The target is a response regulatory domain-containing protein from an Acidobacteriota bacterium.

Target sequence: MPRKILVVEDNDMNMQLVEFLLEEGGYDIVKAASGEEALAITREGETAPDLILMDIHLPGMDGLSVVREMKTNERTRRIPILALTAHAMRGDKDRFLEAGCDGYISKPIDVKTFISSIEQYLA

Starting minibinder: QLRERAEELFEEAEEFFADHPEEARQVGAYLEIVAEGDDDEASLRRKIRALRLIERLVRRVDDGEDAEELESAIESILAELEERAEEQQ

This is the structural model for those sequences.
């Protein structure tokens, strides 16, 4: 069965590019447009995703707060979470790791390296 | 050469998307896919999908005369790629 990736992103153009790349990489995609939707999906889904891509600059609930909640939940705490971020400034990487992110991917997405970056966490 | 045509298309798109930098970046990402050197059937279909997503971004911004010119350039490339993909079946 193809591996499943939950993508949390509120911008439809960003979601479309991520979906394009992930489908070409052979993944099934679950989409959430908000942190609240992402949490509901992970609580109610029949199968857990194999990886979560989390835009940390979501409207409403803070993306890092969503990450912290997922990492305290028995259903989701072992799932790799990669932060999607437009601003990976000095200090931001430490904040991502402290919240529980396993890594990050900078925006704009590099189409040549995106899939290989994700595959490092799916072994 | 498809890479050169993709680079020419990017230059035309930069002017078209001058006031729409987010869309311009997305078009650039899709054009990098179009410019890849592989020509097997899967690669051709990926490029076709990328070009169709570029067309949607063009129409999202404007569907006047400038949009029609850019779409025509994209459709010329699409027709060639679709023909190549069918020949490889």
């Amino acid at each position: 069965m193809p591996r499943k990736i939950l993508v949390v992103e509120d911008n439809d153009m960003n979601m479309q590019l991520v979906e394009f790349l992930l489908e070409e990489g052979g993944y099934d995609i679950v989409k959430a447009a908000s942190g609240e939707e992402a949490l509901a999906i992970t609580r109610e889904g029949e199968t857990a995703p194999d990886l979560i891509l989390m835009d940390i600059h979501l409207p409403g609930m803070d993306g890092l707060s969503v990450v912290r909640e997922m990492k305290t939940n028995e259903r989701t705490r072992r799932i790799p979470i990669l932060a999607l971020t437009a601003h990976a400034m000095r200090g931001d990487k430490d904040r991502f790791l402290e919240a529980g992110c396993d890594g990050y991917i900078s925006k704009p997405i590099d189409v040549k390296t995106f899939i290989s970056s994700i595959e490092q966490y799916l072994a | 050469q498809l890479r050169e045509r993709a680079e020419e298309l990017f230059e035309e798109a930069e002017e078209f998307f001058a006031d729409h930098p987010e869309e311009a970046r997305q078009v650039g990402a899709y054009l990098e896919i179009v410019a890849e050197g592989d020509d097997d059937e899967a690669s051709l279909r990926r490029k076709i999908r990328a070009l169709r997503l570029i067309e949607r971004l063009v129409r999202r911004v404007d569907d006047g005369e400038d949009a029609e010119e850019l779409e025509s350039a994209i459709e010329s490339i699409l027709a060639e790629l679709e023909e190549r993909a069918e020949e490889q079946q």

All structures and outcomes here are computed predictions, with no laboratory measurement behind them.

With I33V in the binder's second helix, the predicted complex seems more tightly bound. Like isoleucine, valine rests against the target's Phe20 and Val111, while the binder's Glu32 and Glu36 gain contact with the target's Lys112, Glu36 through a salt bridge. The smaller side chain may let the helix settle more comfortably. This variant becomes the baseline.

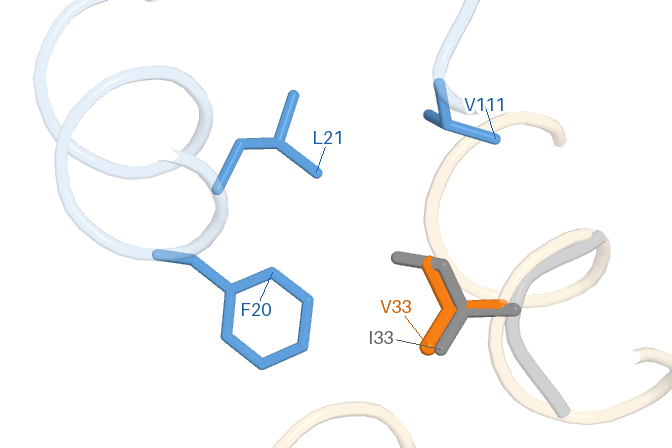
I33V beside the target's Phe20, Leu21 and Val111, with the old side chain gray, the new one orange and target residues blue. Dashes in these pictures mark polar contacts in a single prediction; the text counts only contacts that most of the models share.

The variant combining E23G and A50S is expected to bind far less tightly than the baseline, and cannot be placed reliably on the target. Binder Glu23 had touched the target's Met13, and Ala50 its Phe20. Glycine can loosen a helix and serine is a polar partner for an aromatic ring, so either could be responsible.

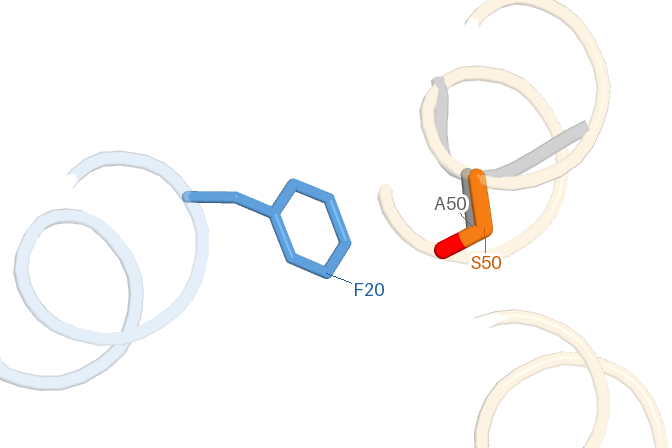
A50S near the target's Phe20, with the variant overlaid on the earlier design's pose.

Once E23I and R60Y are made, the predicted interaction is undermined. Binder Ile23 still touches the target's Met13, but Tyr60 finds no lasting partner, whereas Arg60 paired with the target's Asp12 and lay against Met13. The binder's Glu32 and Leu53 also lose contacts. Neither substitution can be singled out, and both are dropped.

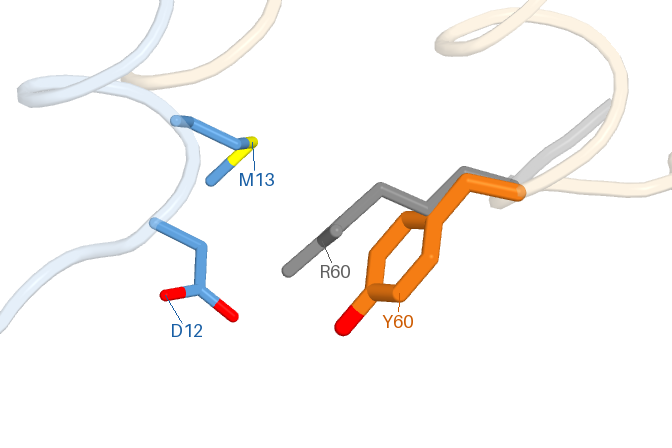
R60Y near the target's Asp12 and Met13.

With R25D in the second helix, the modelled complex seems more tightly bound. Both side chains lie against the target's Pro108, and binder Glu36 loses its salt bridge to the target's Lys112, so the contacts do not explain the gain. An acid might suit a target loop that carries Lys107, though no such pairing appears. R25D joins the baseline.

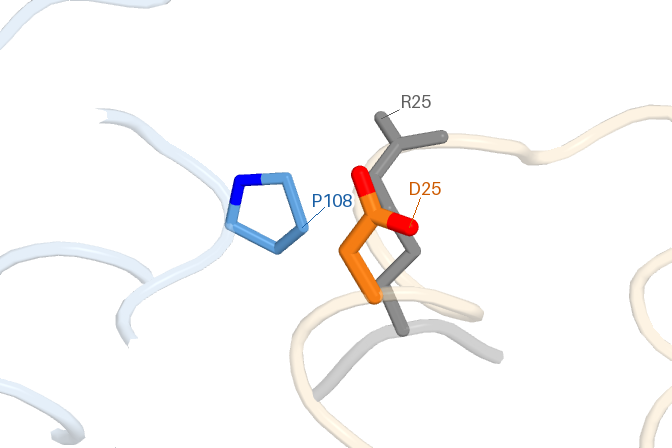
R25D beside the target's Pro108.

Taken alone, R46A in the third helix is predicted to bind far less tightly than the baseline. Binder Arg46 lay against the target's Phe20, hydrogen-bonded to its backbone and formed a salt bridge with Glu24. Alanine only touches Glu24, and binder Arg60 also loses its pairing with the target's Asp12. This particular baseline appears to lean on the arginine, which stays.

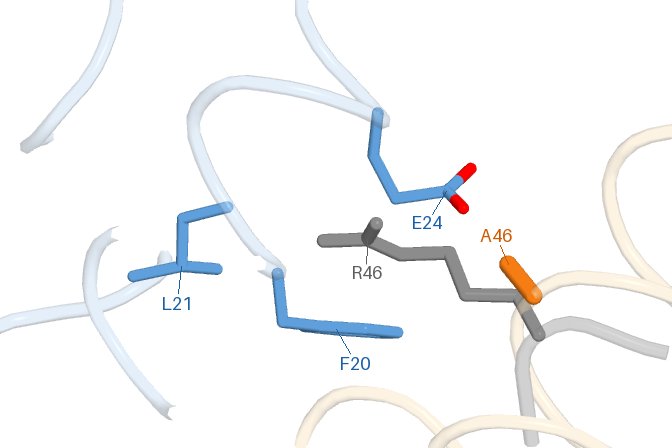
R46A beside the target's Phe20, Leu21 and Glu24.

Once R46M is made, the modelled interaction is weakened, though less than with alanine. Methionine is long enough to keep touching the target's Phe20 and Glu24, but offers neither the hydrogen bond nor the charge. Binder Glu36 regains its salt bridge to the target's Lys112, while Glu32 nears the like-charged target Asp110. In this background, length seems to replace only part of what arginine provides.

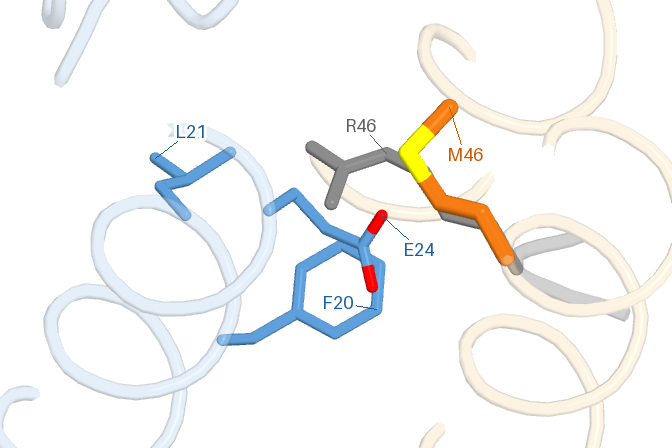
R46M beside the target's Phe20, Leu21 and Glu24.

With R56Y and R60E, the predicted complex seems far more loosely bound, and its arrangement becomes uncertain. Binder Arg56 had hydrogen-bonded to the target's Gln16, and Arg60 had paired with its Asp12. Glutamate could repel that aspartate, but the tyrosine may also contribute. The baseline is unchanged.

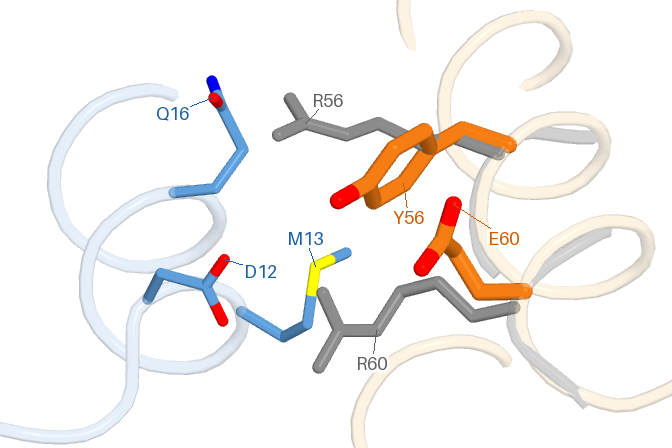
R56Y and R60E near the target's Asp12, Met13 and Gln16, with the variant overlaid on the earlier design's pose.

On its own, the E32K variant is expected to bind less tightly than the baseline. Lysine keeps the contact with the target's Val111 but forfeits the glutamate's salt bridge to Lys112. Binder Glu36 takes up that pairing, while Leu53 leaves the target's Gln16. A positive charge probably suits this spot less well, so Glu32 stays.

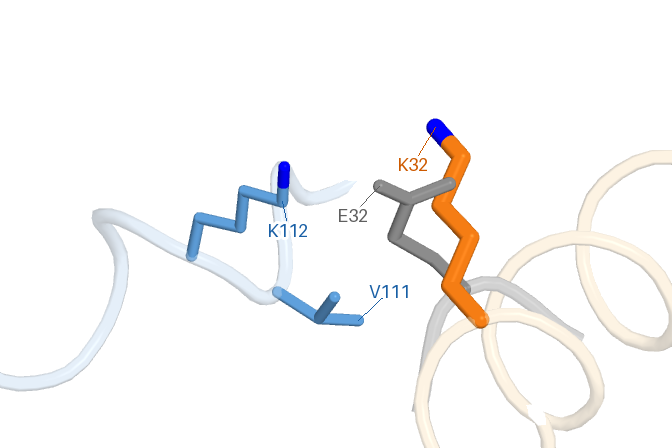
E32K beside the target's Val111 and Lys112.

Once A29E is made in the second helix, the predicted interaction is severely undermined. Binder Ala29 sat against the target's Leu17. Glutamate instead reaches Ile109 and Val111, hydrogen-bonding to the latter's backbone but approaching the negative Asp110. The binder's Glu32 and Arg60 lose packing too. The likely cost is placing an acid among hydrophobic residues and next to another acid.

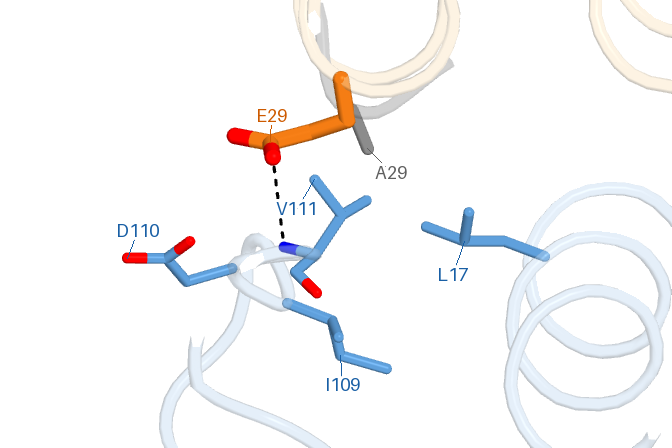
A29E among the target's Leu17, Ile109, Asp110 and Val111.

With Q26N and L57V, the modelled complex seems more tightly bound. Binder Asn26, in the second helix, keeps the hydrogen bond to the target's Asn14 and lies against Leu17 instead of Met13. Val57, in the third, still touches the target's Met13, and binder Arg46 adds a salt bridge to the target's Glu23. The shorter side chains may fit more snugly, though their contributions cannot be separated. Both enter the baseline.

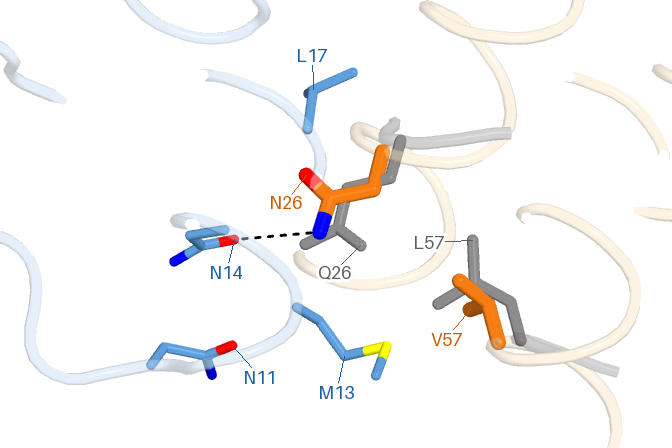
Q26N and L57V near the target's Asn11, Met13, Asn14 and Leu17.

The variant pairing N26G with V33I is predicted to bind far less tightly than the baseline, with no dependable placement on the target. Glycine removes the side chain that met the target's Asn14 and Leu17, and may destabilize the helix. Isoleucine restores the bulk previously trimmed beside the target's Phe20 and Val111. Both could contribute, and neither is kept.

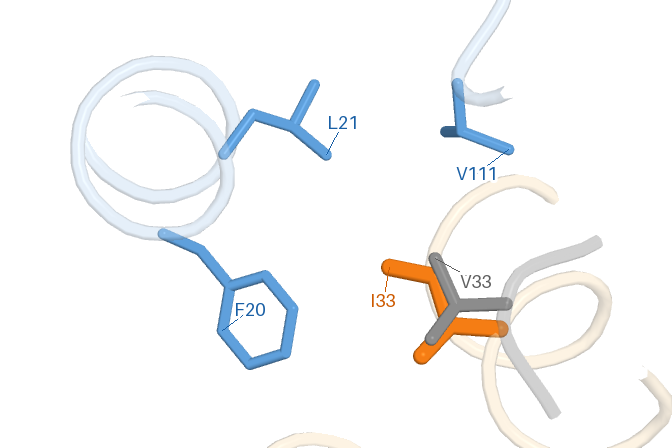
V33I beside the target's Phe20, Leu21 and Val111.

Once A50L is made in the third helix, the computed interaction is greatly weakened. Leucine touches the target's Gln16 as well as the Phe20 that alanine met. However, the binder's Asn26 and Tyr30 shift toward the target's Met13: Asn26 leaves Leu17, and Tyr30 loses Phe20 and its hydrogen bond to the Leu17 backbone. The added bulk seems to push the binder out of register, so Ala50 stays.

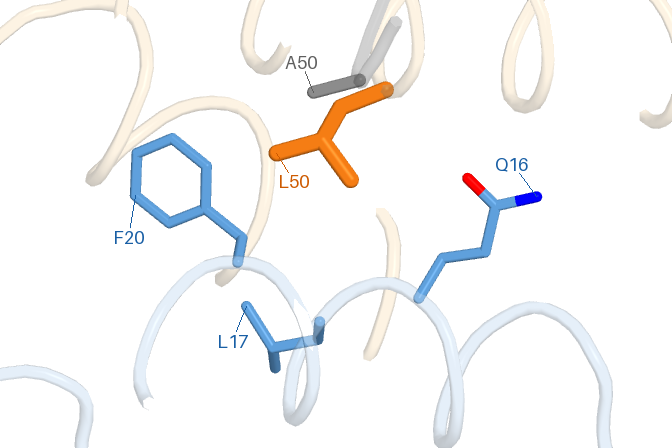
A50L near the target's Gln16, Leu17 and Phe20, with the old binder overlaid on the new pose.

With R46A, now on the baseline carrying Asn26 and Val57, the predicted complex seems about as tightly bound. Alanine again only touches the target's Glu24, giving up Phe20 and the salt bridges to Glu23 and Glu24. This time binder Arg49 pairs with the target's Glu24, Glu32 with its Lys112, and Asn26 touches its Met13, which may compensate. The value of Arg46 apparently depends on the background, and it is retained.

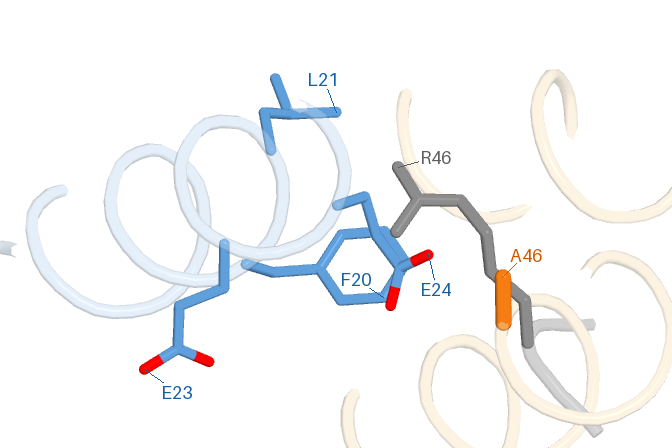
R46A beside the target's Phe20, Leu21, Glu23 and Glu24.

Taken alone, Y30S in the second helix is expected to bind far less tightly than the baseline, and no reliable complex emerges. Binder Tyr30 covered the target's Leu17 and Phe20 and hydrogen-bonded to the Leu17 backbone. Serine has a hydroxyl but lacks the ring's reach and surface, which suggests that the tyrosine is an anchor.

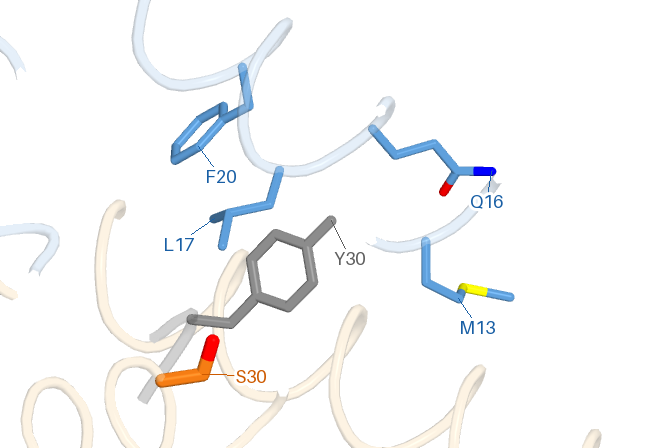
Y30S near the target's Met13, Gln16, Leu17 and Phe20.

Once A29I is made, the predicted interaction is roughly preserved. Isoleucine keeps alanine's contact with the target's Leu17 and extends to Leu21, Pro108, Ile109 and Val111, without a clear gain. Since a larger hydrophobic residue fits, glutamate's trouble here was probably charge more than size. The baseline keeps Ala29.

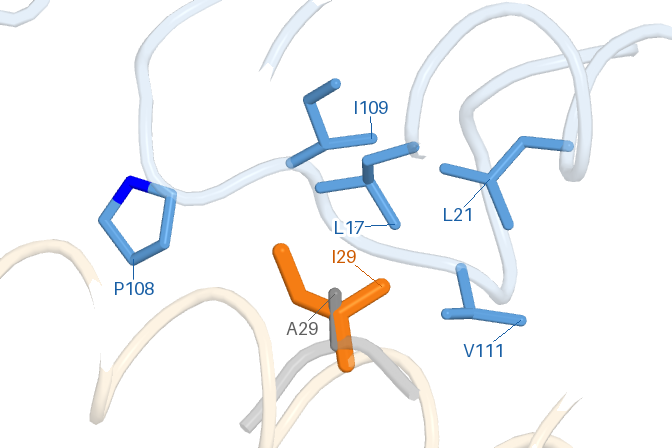
A29I among the target's Leu17, Leu21, Pro108, Ile109 and Val111.

With R60G in the third helix, the modelled complex seems about as tightly bound. Glycine gives up the salt bridge to the target's Asp12 and the contact with its Met13, so these appear dispensable here. Their loss alone may therefore not explain the earlier variants carrying Tyr60 or Glu60. The substitution is not adopted.

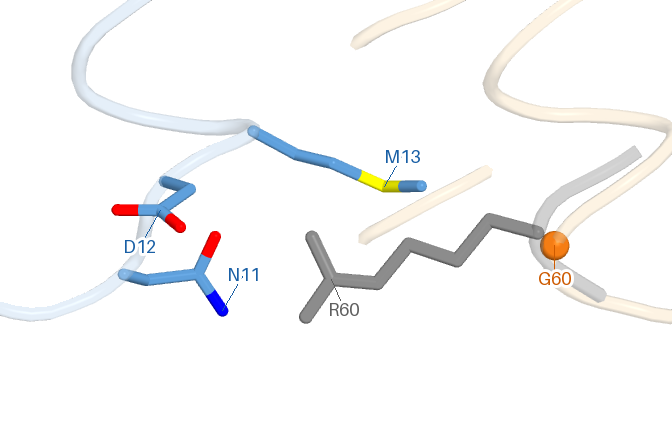
R60G near the target's Asn11, Asp12 and Met13.

The best design carries R25D, Q26N, I33V and L57V. It has a confidently modelled interface and is predicted to bind far better than the starting minibinder.

Final sequence: QLRERAEELFEEAEEFFADHPEEADNVGAYLEVVAEGDDDEASLRRKIRALRLIERVVRRVDDGEDAEELESAIESILAELEERAEEQQ

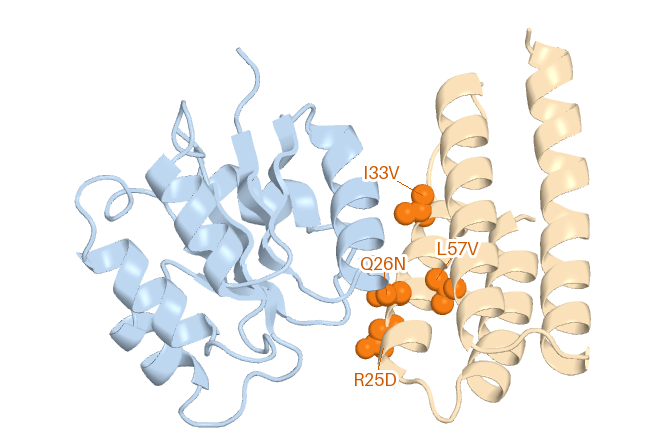
The final complex, with the target pale blue, the binder pale orange and side chains that differ from the start as orange spheres.

The predictions favor a binder that covers the target's hydrophobic Met13, Leu17, Phe20 and Val111 with closely fitting side chains. On the binder, that means tyrosine at position 30, valine rather than isoleucine at 33, alanine at 50, and alanine or isoleucine at 29. Asn26, hydrogen-bonded to the target's Asn14, and Val57, against its Met13, are favored as a pair.

Around this core, the predictions prefer aspartate to arginine at binder position 25 and glutamate to lysine at 32. The binder's Arg46 and Arg49 complement the target's acidic Glu23 and Glu24, although Arg46, like Arg60, can be removed singly from the final design at little predicted cost. The clearest things to avoid are an acid at 29, bulk at 50 and loss of the ring at 30. Glycine at 23 or 26 and glutamate at 60 are also suspect, but each appears only alongside another substitution.